# Exploring a minibinder against an Aeromonas DUF6950 protein

The starting design is a 94-residue helical minibinder. Its target is a DUF6950 domain-containing protein from Aeromonas, and the sequence used here may be just one domain of it. Every structure and outcome below comes from computation, and none has been measured.

Target sequence: MDEGLSMIVETIEKYIHKPYVQGKDDCTLLVLDYLELYDYRKLAEGRYKTIRGAMRVLPTLSHYKTMDELLRDFCDVVEDGSIYDGDIVFHKIHAYLYWQGNLFGVHHDHFKLTRVNLPLTNDYKVYRKR

Starting binder: NEAEIAEQEKQDQDKIGDYILDGRNYGENIIDTIEVIGKLIKKAKKAGGAEKLKLLLQIAYELYMLVVTIIAAIKLPIEVAQFLKERAERKARQ

Structure prediction before any mutation:
């Protein structure tokens, strides 16, 4: 099994059906776990109540303004319209993981897979883990 | 048909839930940022030299982010109103 595919499945299994709790189980910690940025995750968890707060508490991240700035440091931006399993899909202030026709992440109040219509519209940004 | 209508309604309810989540997050970000700015101003009044400059720059960043978040929050009800209008029109045709 591809190491990248193992990580997406493992991350989904960790979060699926959990309630959304900012600072404990949220889209920031989901992405940090998926990218295997465990030092950042450990520093951040439990130390913020808002998405903006997460960017204040991460080391050296006073210079990051958004989650998409963080993603650009660890991912390639996908601009060719392709989408593969394991891609990170940023929409508004939330990040999701793409998996087999679905976006995995927080929808309303908990983590779930929700079907997404392809192609994605231009208000989505796609990032691919290096 | 009935299966397609049921799937569309599920997608509509998920989208409504996401709008509620976005509104909550924008509101929480605004309140949190205002509180952080207040704390930074208190520290900047006591600081001098390079530390004061660093704090003033940090306040500027937080003010910028506050404005960005307020703009997003203002846009949200416009998006919701358009979505609800389109949903109502779709359901009338069903």
């Amino acid at each position: 099994m591809d190491e990248g595919l193992s990580m997406i499945v493992e991350t989904i299994e960790k979060y699926i059906h959990k309630p959304y709790v900012q600072g404990k189980d949220d889209c920031t910690l989901l992405v940090l776990d998926y990218l295997e940025l465990y030092d950042y995750r450990k520093l951040a968890e439990g130390r913020y109540k808002t998405i903006r707060g997460a960017m204040r508490v991460l080391p050296t991240l006073s210079h990051y303004k958004t989650m998409d700035e963080l993603l650009r440091d660890f991912c390639d931006v996908v601009e060719d319209g392709s989408i593969y399993d394991g891609d990170i899909v940023f929409h508004k202030i939330h990040a999701y993981l793409y998996w087999q026709g679905n976006l995995f992440g927080v929808h309303h109040d908990h983590f779930k897979l929700t079907r997404v219509n392809l192609p994605l519209t231009n208000d989505y940004k796609v990032y691919r883990k290096r | 048909n009935e299966a397609e209508i049921a799937e569309q309604e599920k997608q509509d309810q998920d989208k409504i839930g996401d709008y509620i989540l976005d509104g909550r997050n924008y509101g929480e970000n605004i309140i949190d940022t205002i509180e952080v700015i207040g704390k930074l101003i208190k520290k900047a009044k006591k600081a001098g030299g390079a530390e004061k400059l660093k704090l003033l720059l940090q306040i500027a960043y937080e003010l910028y982010m506050l404005v960005v978040t307020i703009i997003a929050a203002i846009k949200l009800p416009i998006e919701v109103a358009q979505f609800l209008k389109e949903r109502a029109e779709r359901k009338a045709r069903q």

The binder lays its first helix across the target. At one end, its D14 pairs with target K112, and its D18 hydrogen bonds to the backbone of target H108. In the middle, binder L21, D22, N25 and Y26 meet a patch formed by target Y20, K92, I93 and H94. Farther along, binder N29, D32, T33 and V36 face target T50, I51, R52 and R56. The second helix adds salt bridges, from binder E62 to target R52 and R56 and from binder E79 to target K92.

Each mutant carries one substitution in the binder and is compared with its parent, the best design up to that point.

## D32Y

Replacing D32 in the first helix with tyrosine is predicted to be very damaging. The aspartate rests against target T50, hydrogen bonds to it, and forms a salt bridge with target R56. Tyrosine is neutral and much bulkier, so lost charge and crowding could both contribute. The mutant cannot be placed reliably on the target, which leaves its contacts unknown.

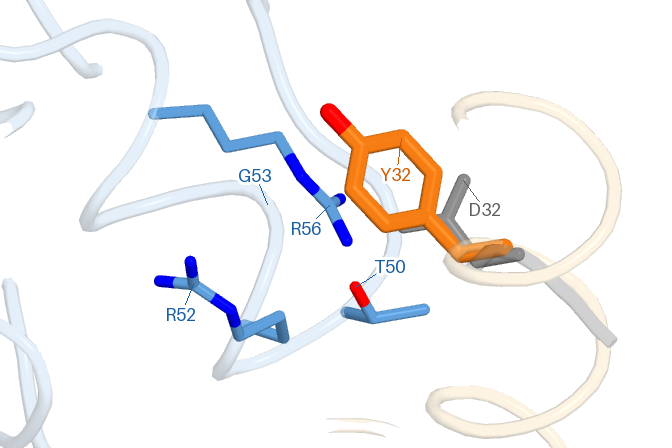
D32Y overlaid on the parent's pose near target T50 and R56, with the old side chain in gray, the new one in orange and target residues in blue. Only one of the repeated predictions is pictured each time, with dashes for its possible hydrogen bonds; some don't hold up in repeat predictions, and the text doesn't count them.

## D14P

Predicted affinity decreases with D14P, near the other end of the same helix. The parent's aspartate pairs with target K112 and lies against target T114. Proline cannot form that salt bridge, and it lacks the backbone NH that helps hold a helix together. Either could matter, but there is no dependable model of this complex to inspect.

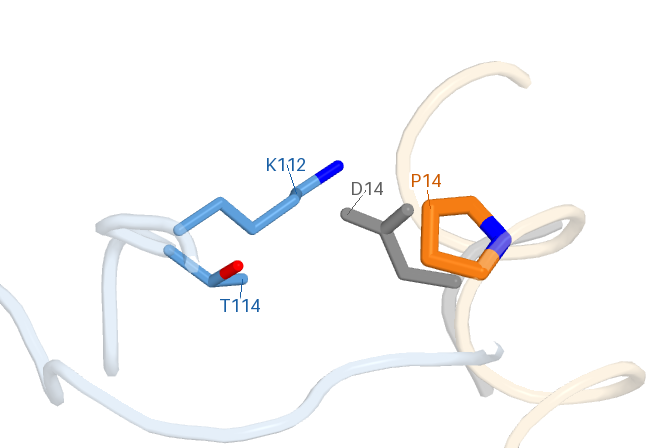
D14P beside target K112 and T114.

## G17N

G17N is predicted to be tolerated, with no clear gain. The glycine, in the first helix, only grazes target H108, while asparagine reaches far enough to lie against it. There appears to be room for a side chain here, but the added contact brings no evident benefit, and the parent keeps its glycine.

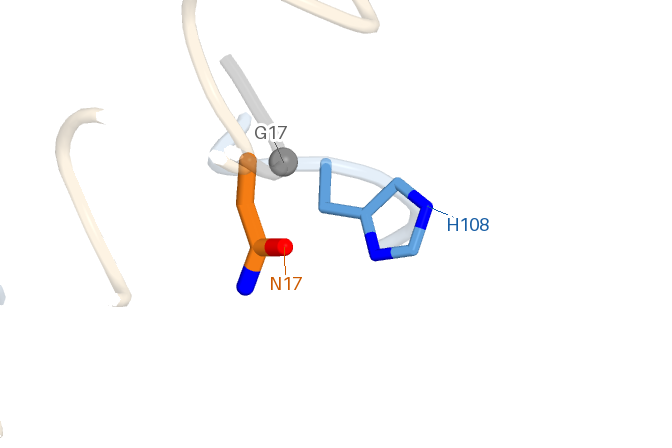
G17N next to target H108.

## Y61Q

In the second helix, Y61Q comes out about level with the parent in the prediction. The tyrosine leans on target K65, whereas glutamine only brushes that lysine and target R52. Elsewhere, binder N25 gains a hydrogen bond to target H94. The aromatic contact may be worth little, or the changes may cancel. The substitution is not kept.

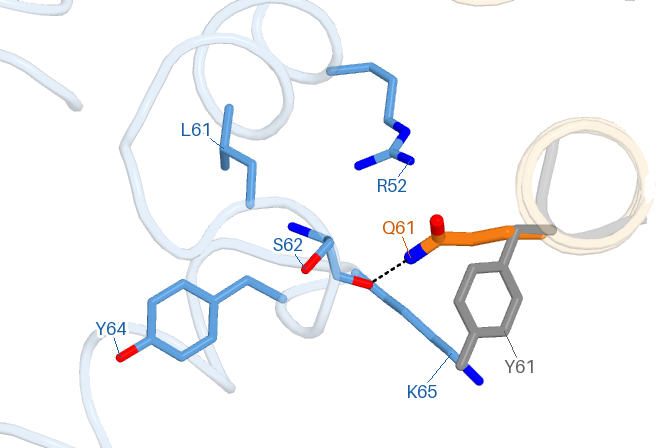
Y61Q with nearby target residues, including R52, Y64 and K65.

## L21A

Trimming L21 to alanine is expected to hurt. From the middle of the first helix, the leucine nestles against the rings of target Y20 and H94. Alanine's methyl group is probably too short to cover that surface, although the mutant's placement is too uncertain to confirm this.

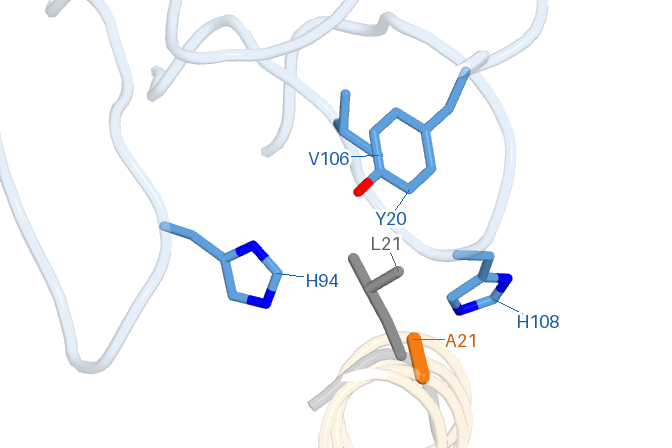
L21A among target Y20, H94, V106 and H108.

## Y19D

Predicted affinity is essentially unchanged by Y19D. This first-helix tyrosine hardly reaches target K92, while aspartate forms a salt bridge with it. However, binder K15 also ends up near that lysine, and repulsion between the positive charges may offset the new pair. The starting design remains the parent.

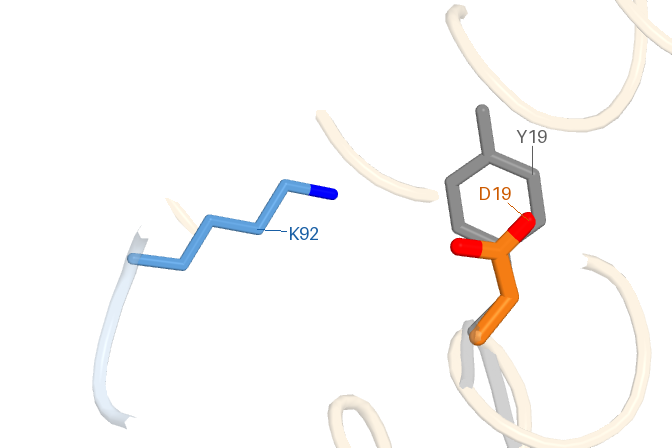
Y19D alongside target K92.

## E28A

E28A is predicted to be advantageous. The glutamate sits in the first helix at the edge of the interface, skimming target K49 and T50. Alanine keeps only the faint contact with T50, and binder D18 loses its hydrogen bond to the backbone of target H108. These contacts do not explain the gain, though alanine's strong preference for helices might. This mutant becomes the parent.

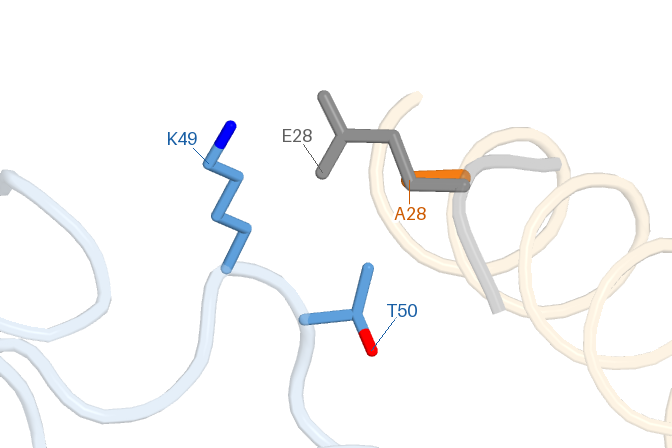
E28A near target K49 and T50.

## D32I

Built on the E28A parent, D32I comes out far behind in the prediction. Isoleucine's hydrocarbon side chain can replace neither the hydrogen bond to target T50 nor the salt bridge to target R56, and no convincing bound arrangement emerges. As with tyrosine, the loss of aspartate's polar interactions is a likely cause.

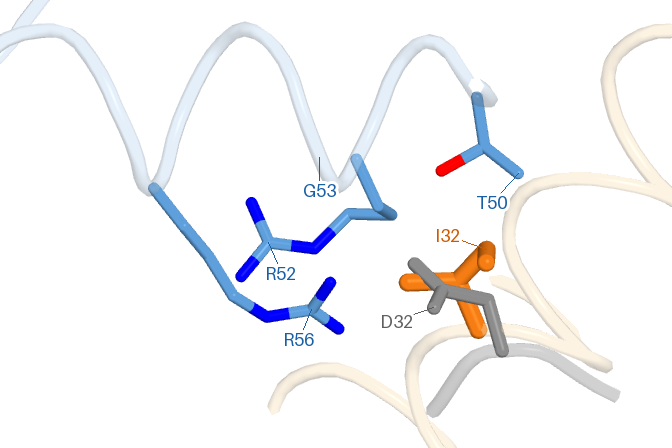
D32I superimposed on the parent's pose, with target T50, R52, G53 and R56.

## D32A

D32A is predicted to diminish binding sharply. It removes the carboxylate that engages target T50 and R56, and again the binder's position is uncertain. Because alanine is smaller than aspartate, crowding cannot be the shared explanation at this site. The missing carboxylate fits the small and large replacements alike.

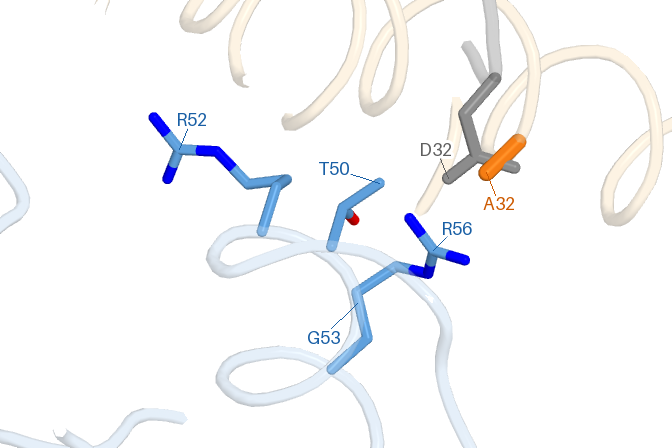
D32A facing target T50, R52, G53 and R56.

## D22L

Predicted affinity increases greatly with D22L, in the middle of the first helix. The aspartate forms a salt bridge with target K92 and a hydrogen bond with target H94. Leucine gives these up and instead fits against both side chains. Nearby, binder N25 gains a hydrogen bond to target H94 and loses its packing against target I93.

Lysine has a long hydrocarbon stem and histidine a flat ring, so both offer surfaces a leucine can cover. Burying a carboxylate also means stripping away its water, a cost the original interactions may not have repaid. Plausibly, leucine supplies the packing while binder N25 takes over the hydrogen bond. The parent is now D22L/E28A.

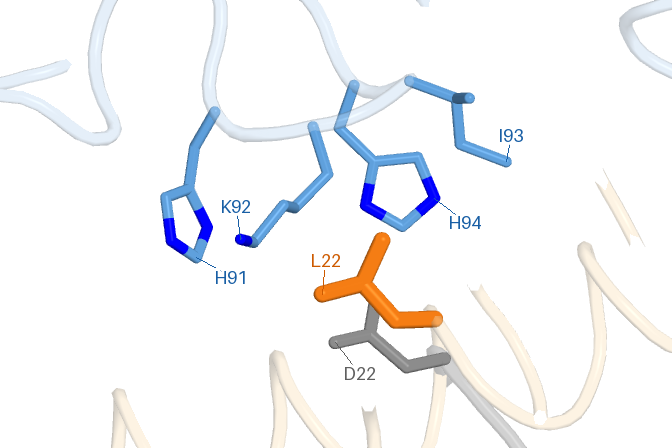
D22L against target H91, K92, I93 and H94.

## Q82E

Q82E, in the second helix, is expected neither to help nor to hurt. Neither side chain makes lasting contact with the target, so the added negative charge has no evident partner there. The parent retains glutamine.

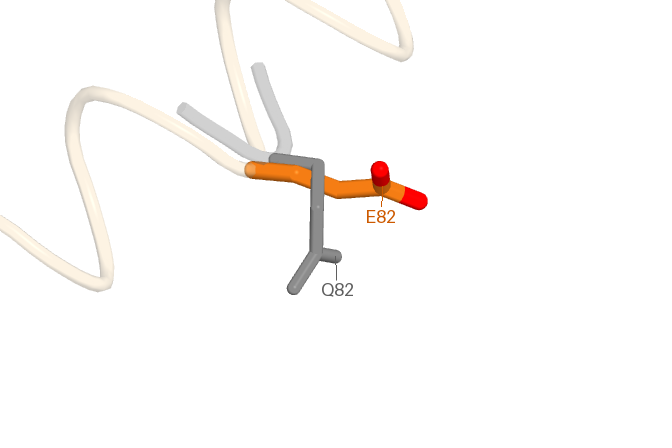
Q82E on the binder, with no target residue close enough to draw.

## Q13L

Q13L is predicted to boost binding. This first-helix position has no consistent contact with the target as either glutamine or leucine, so the interface offers no direct explanation. Leucine might stabilize the helix that presents the neighboring binder D14, but that is conjecture. The substitution is carried forward, making the parent Q13L/D22L/E28A.

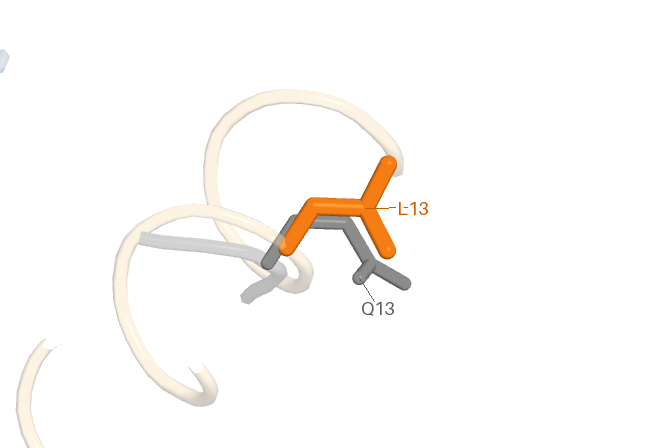
Q13L on the binder, with no target residue near enough to appear.

## D32G

On this parent, D32G is expected to hurt badly. Glycine has no side chain to offer target T50 or R56, and the mutant yields no trustworthy complex. Its flexibility may also loosen the helix, but what it shares with tyrosine, isoleucine and alanine is the absence of the carboxylate.

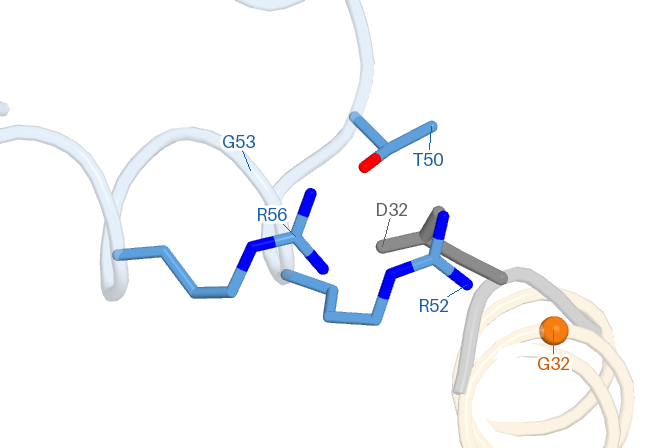
D32G with target T50, R52, G53 and R56.

## L21V

L21V comes out behind in the prediction. In the current parent, the leucine contacts target V106 and H108 as well as Y20 and H94. Valine still meets the rings but no longer reaches V106. It is hydrophobic but a carbon shorter, which suggests, as alanine did, that reach matters here.

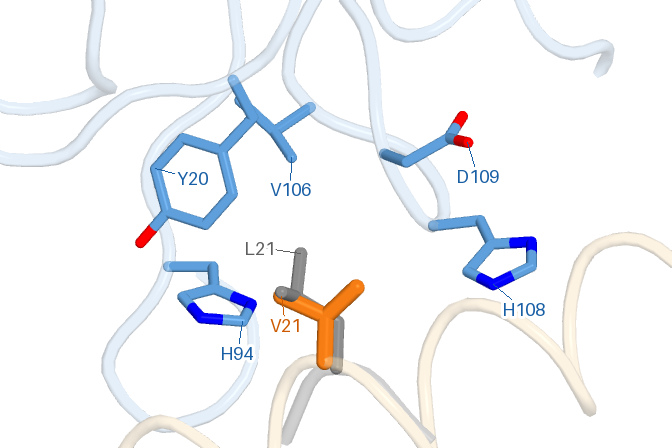
L21V amid target residues including Y20, H94, V106 and H108.

## L21I

Swapping L21 for its isomer isoleucine is predicted to be highly damaging. Isoleucine stays against target H94 and H108 but loses Y20 and V106. Toward the start of the helix, binder E7 and Q11 now touch target R115, and binder D14 hydrogen bonds to target T114, evidently without making up the loss.

Isoleucine and valine both branch next to the backbone, whereas leucine branches one carbon farther out. Taken with alanine, these results suggest that the site needs bulk at the end of the side chain. The contacts do not fully explain why isoleucine fares worse than even alanine did on an earlier parent.

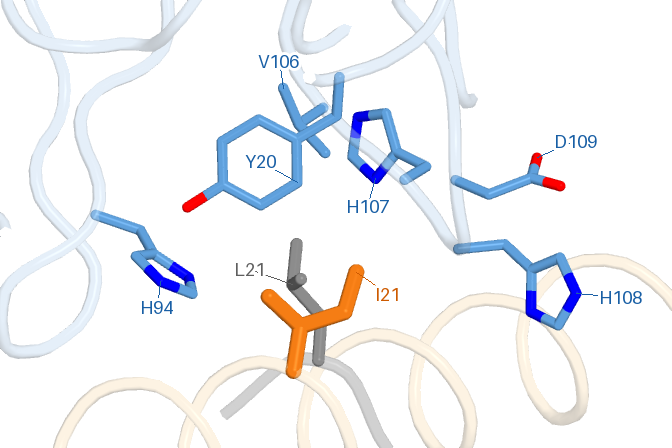
L21I with surrounding target residues, including Y20, H94, V106 and H108.

## D14E

Lengthening D14 to glutamate is predicted to diminish binding. Glutamate preserves the salt bridge to target K112 and the contact with target T114, and it adds packing against the lysine. Nothing in those contacts accounts for the decline. Perhaps the longer, more flexible side chain costs more to hold in place. The aspartate stays.

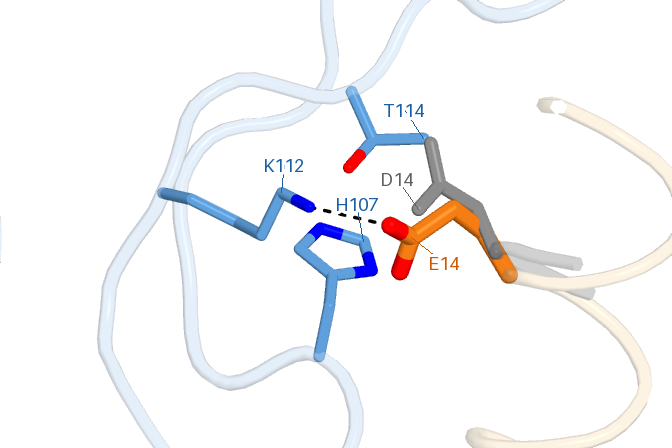
D14E near target H107, K112 and T114.

## The resulting design

The best design overall is Q13L/D22L/E28A, which comes out far ahead of the starting binder in the prediction and has a confidently modelled interface.

Final binder: NEAEIAEQEKQDLDKIGDYILLGRNYGANIIDTIEVIGKLIKKAKKAGGAEKLKLLLQIAYELYMLVVTIIAAIKLPIEVAQFLKERAERKARQ

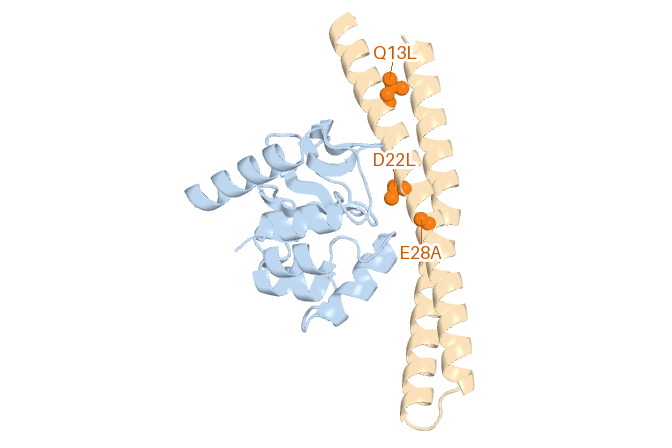
The whole final complex, with the target in pale blue, the binder in pale orange and the Q13L/D22L/E28A side chains as orange spheres.

## What this target wants from a binder

The predictions favor a helix with a hydrophobic center and an aspartate toward each end. In the center, binder L21 fits among target Y20, H94, V106 and H108, while binder L22 covers target K92 and H94 and is strongly preferred to aspartate. On the flanks, binder D32 engages target T50 and R56, and binder D14 pairs with target K112. Hydrogen bonds from binder D18, N25, N29 and T33 and salt bridges from binder E62 and E79 also feature in the modelled interface, though no substitution tests them.

At the margins, the predictions prefer alanine to glutamate at binder position 28 and leucine to glutamine at 13, for uncertain reasons. They are indifferent to the substitutions tried at 17, 19, 61 and 82, even when these add a contact. The changes they argue against are removing the binder's carboxylate at 32, using a shorter or beta-branched side chain at 21, and putting proline or glutamate at 14.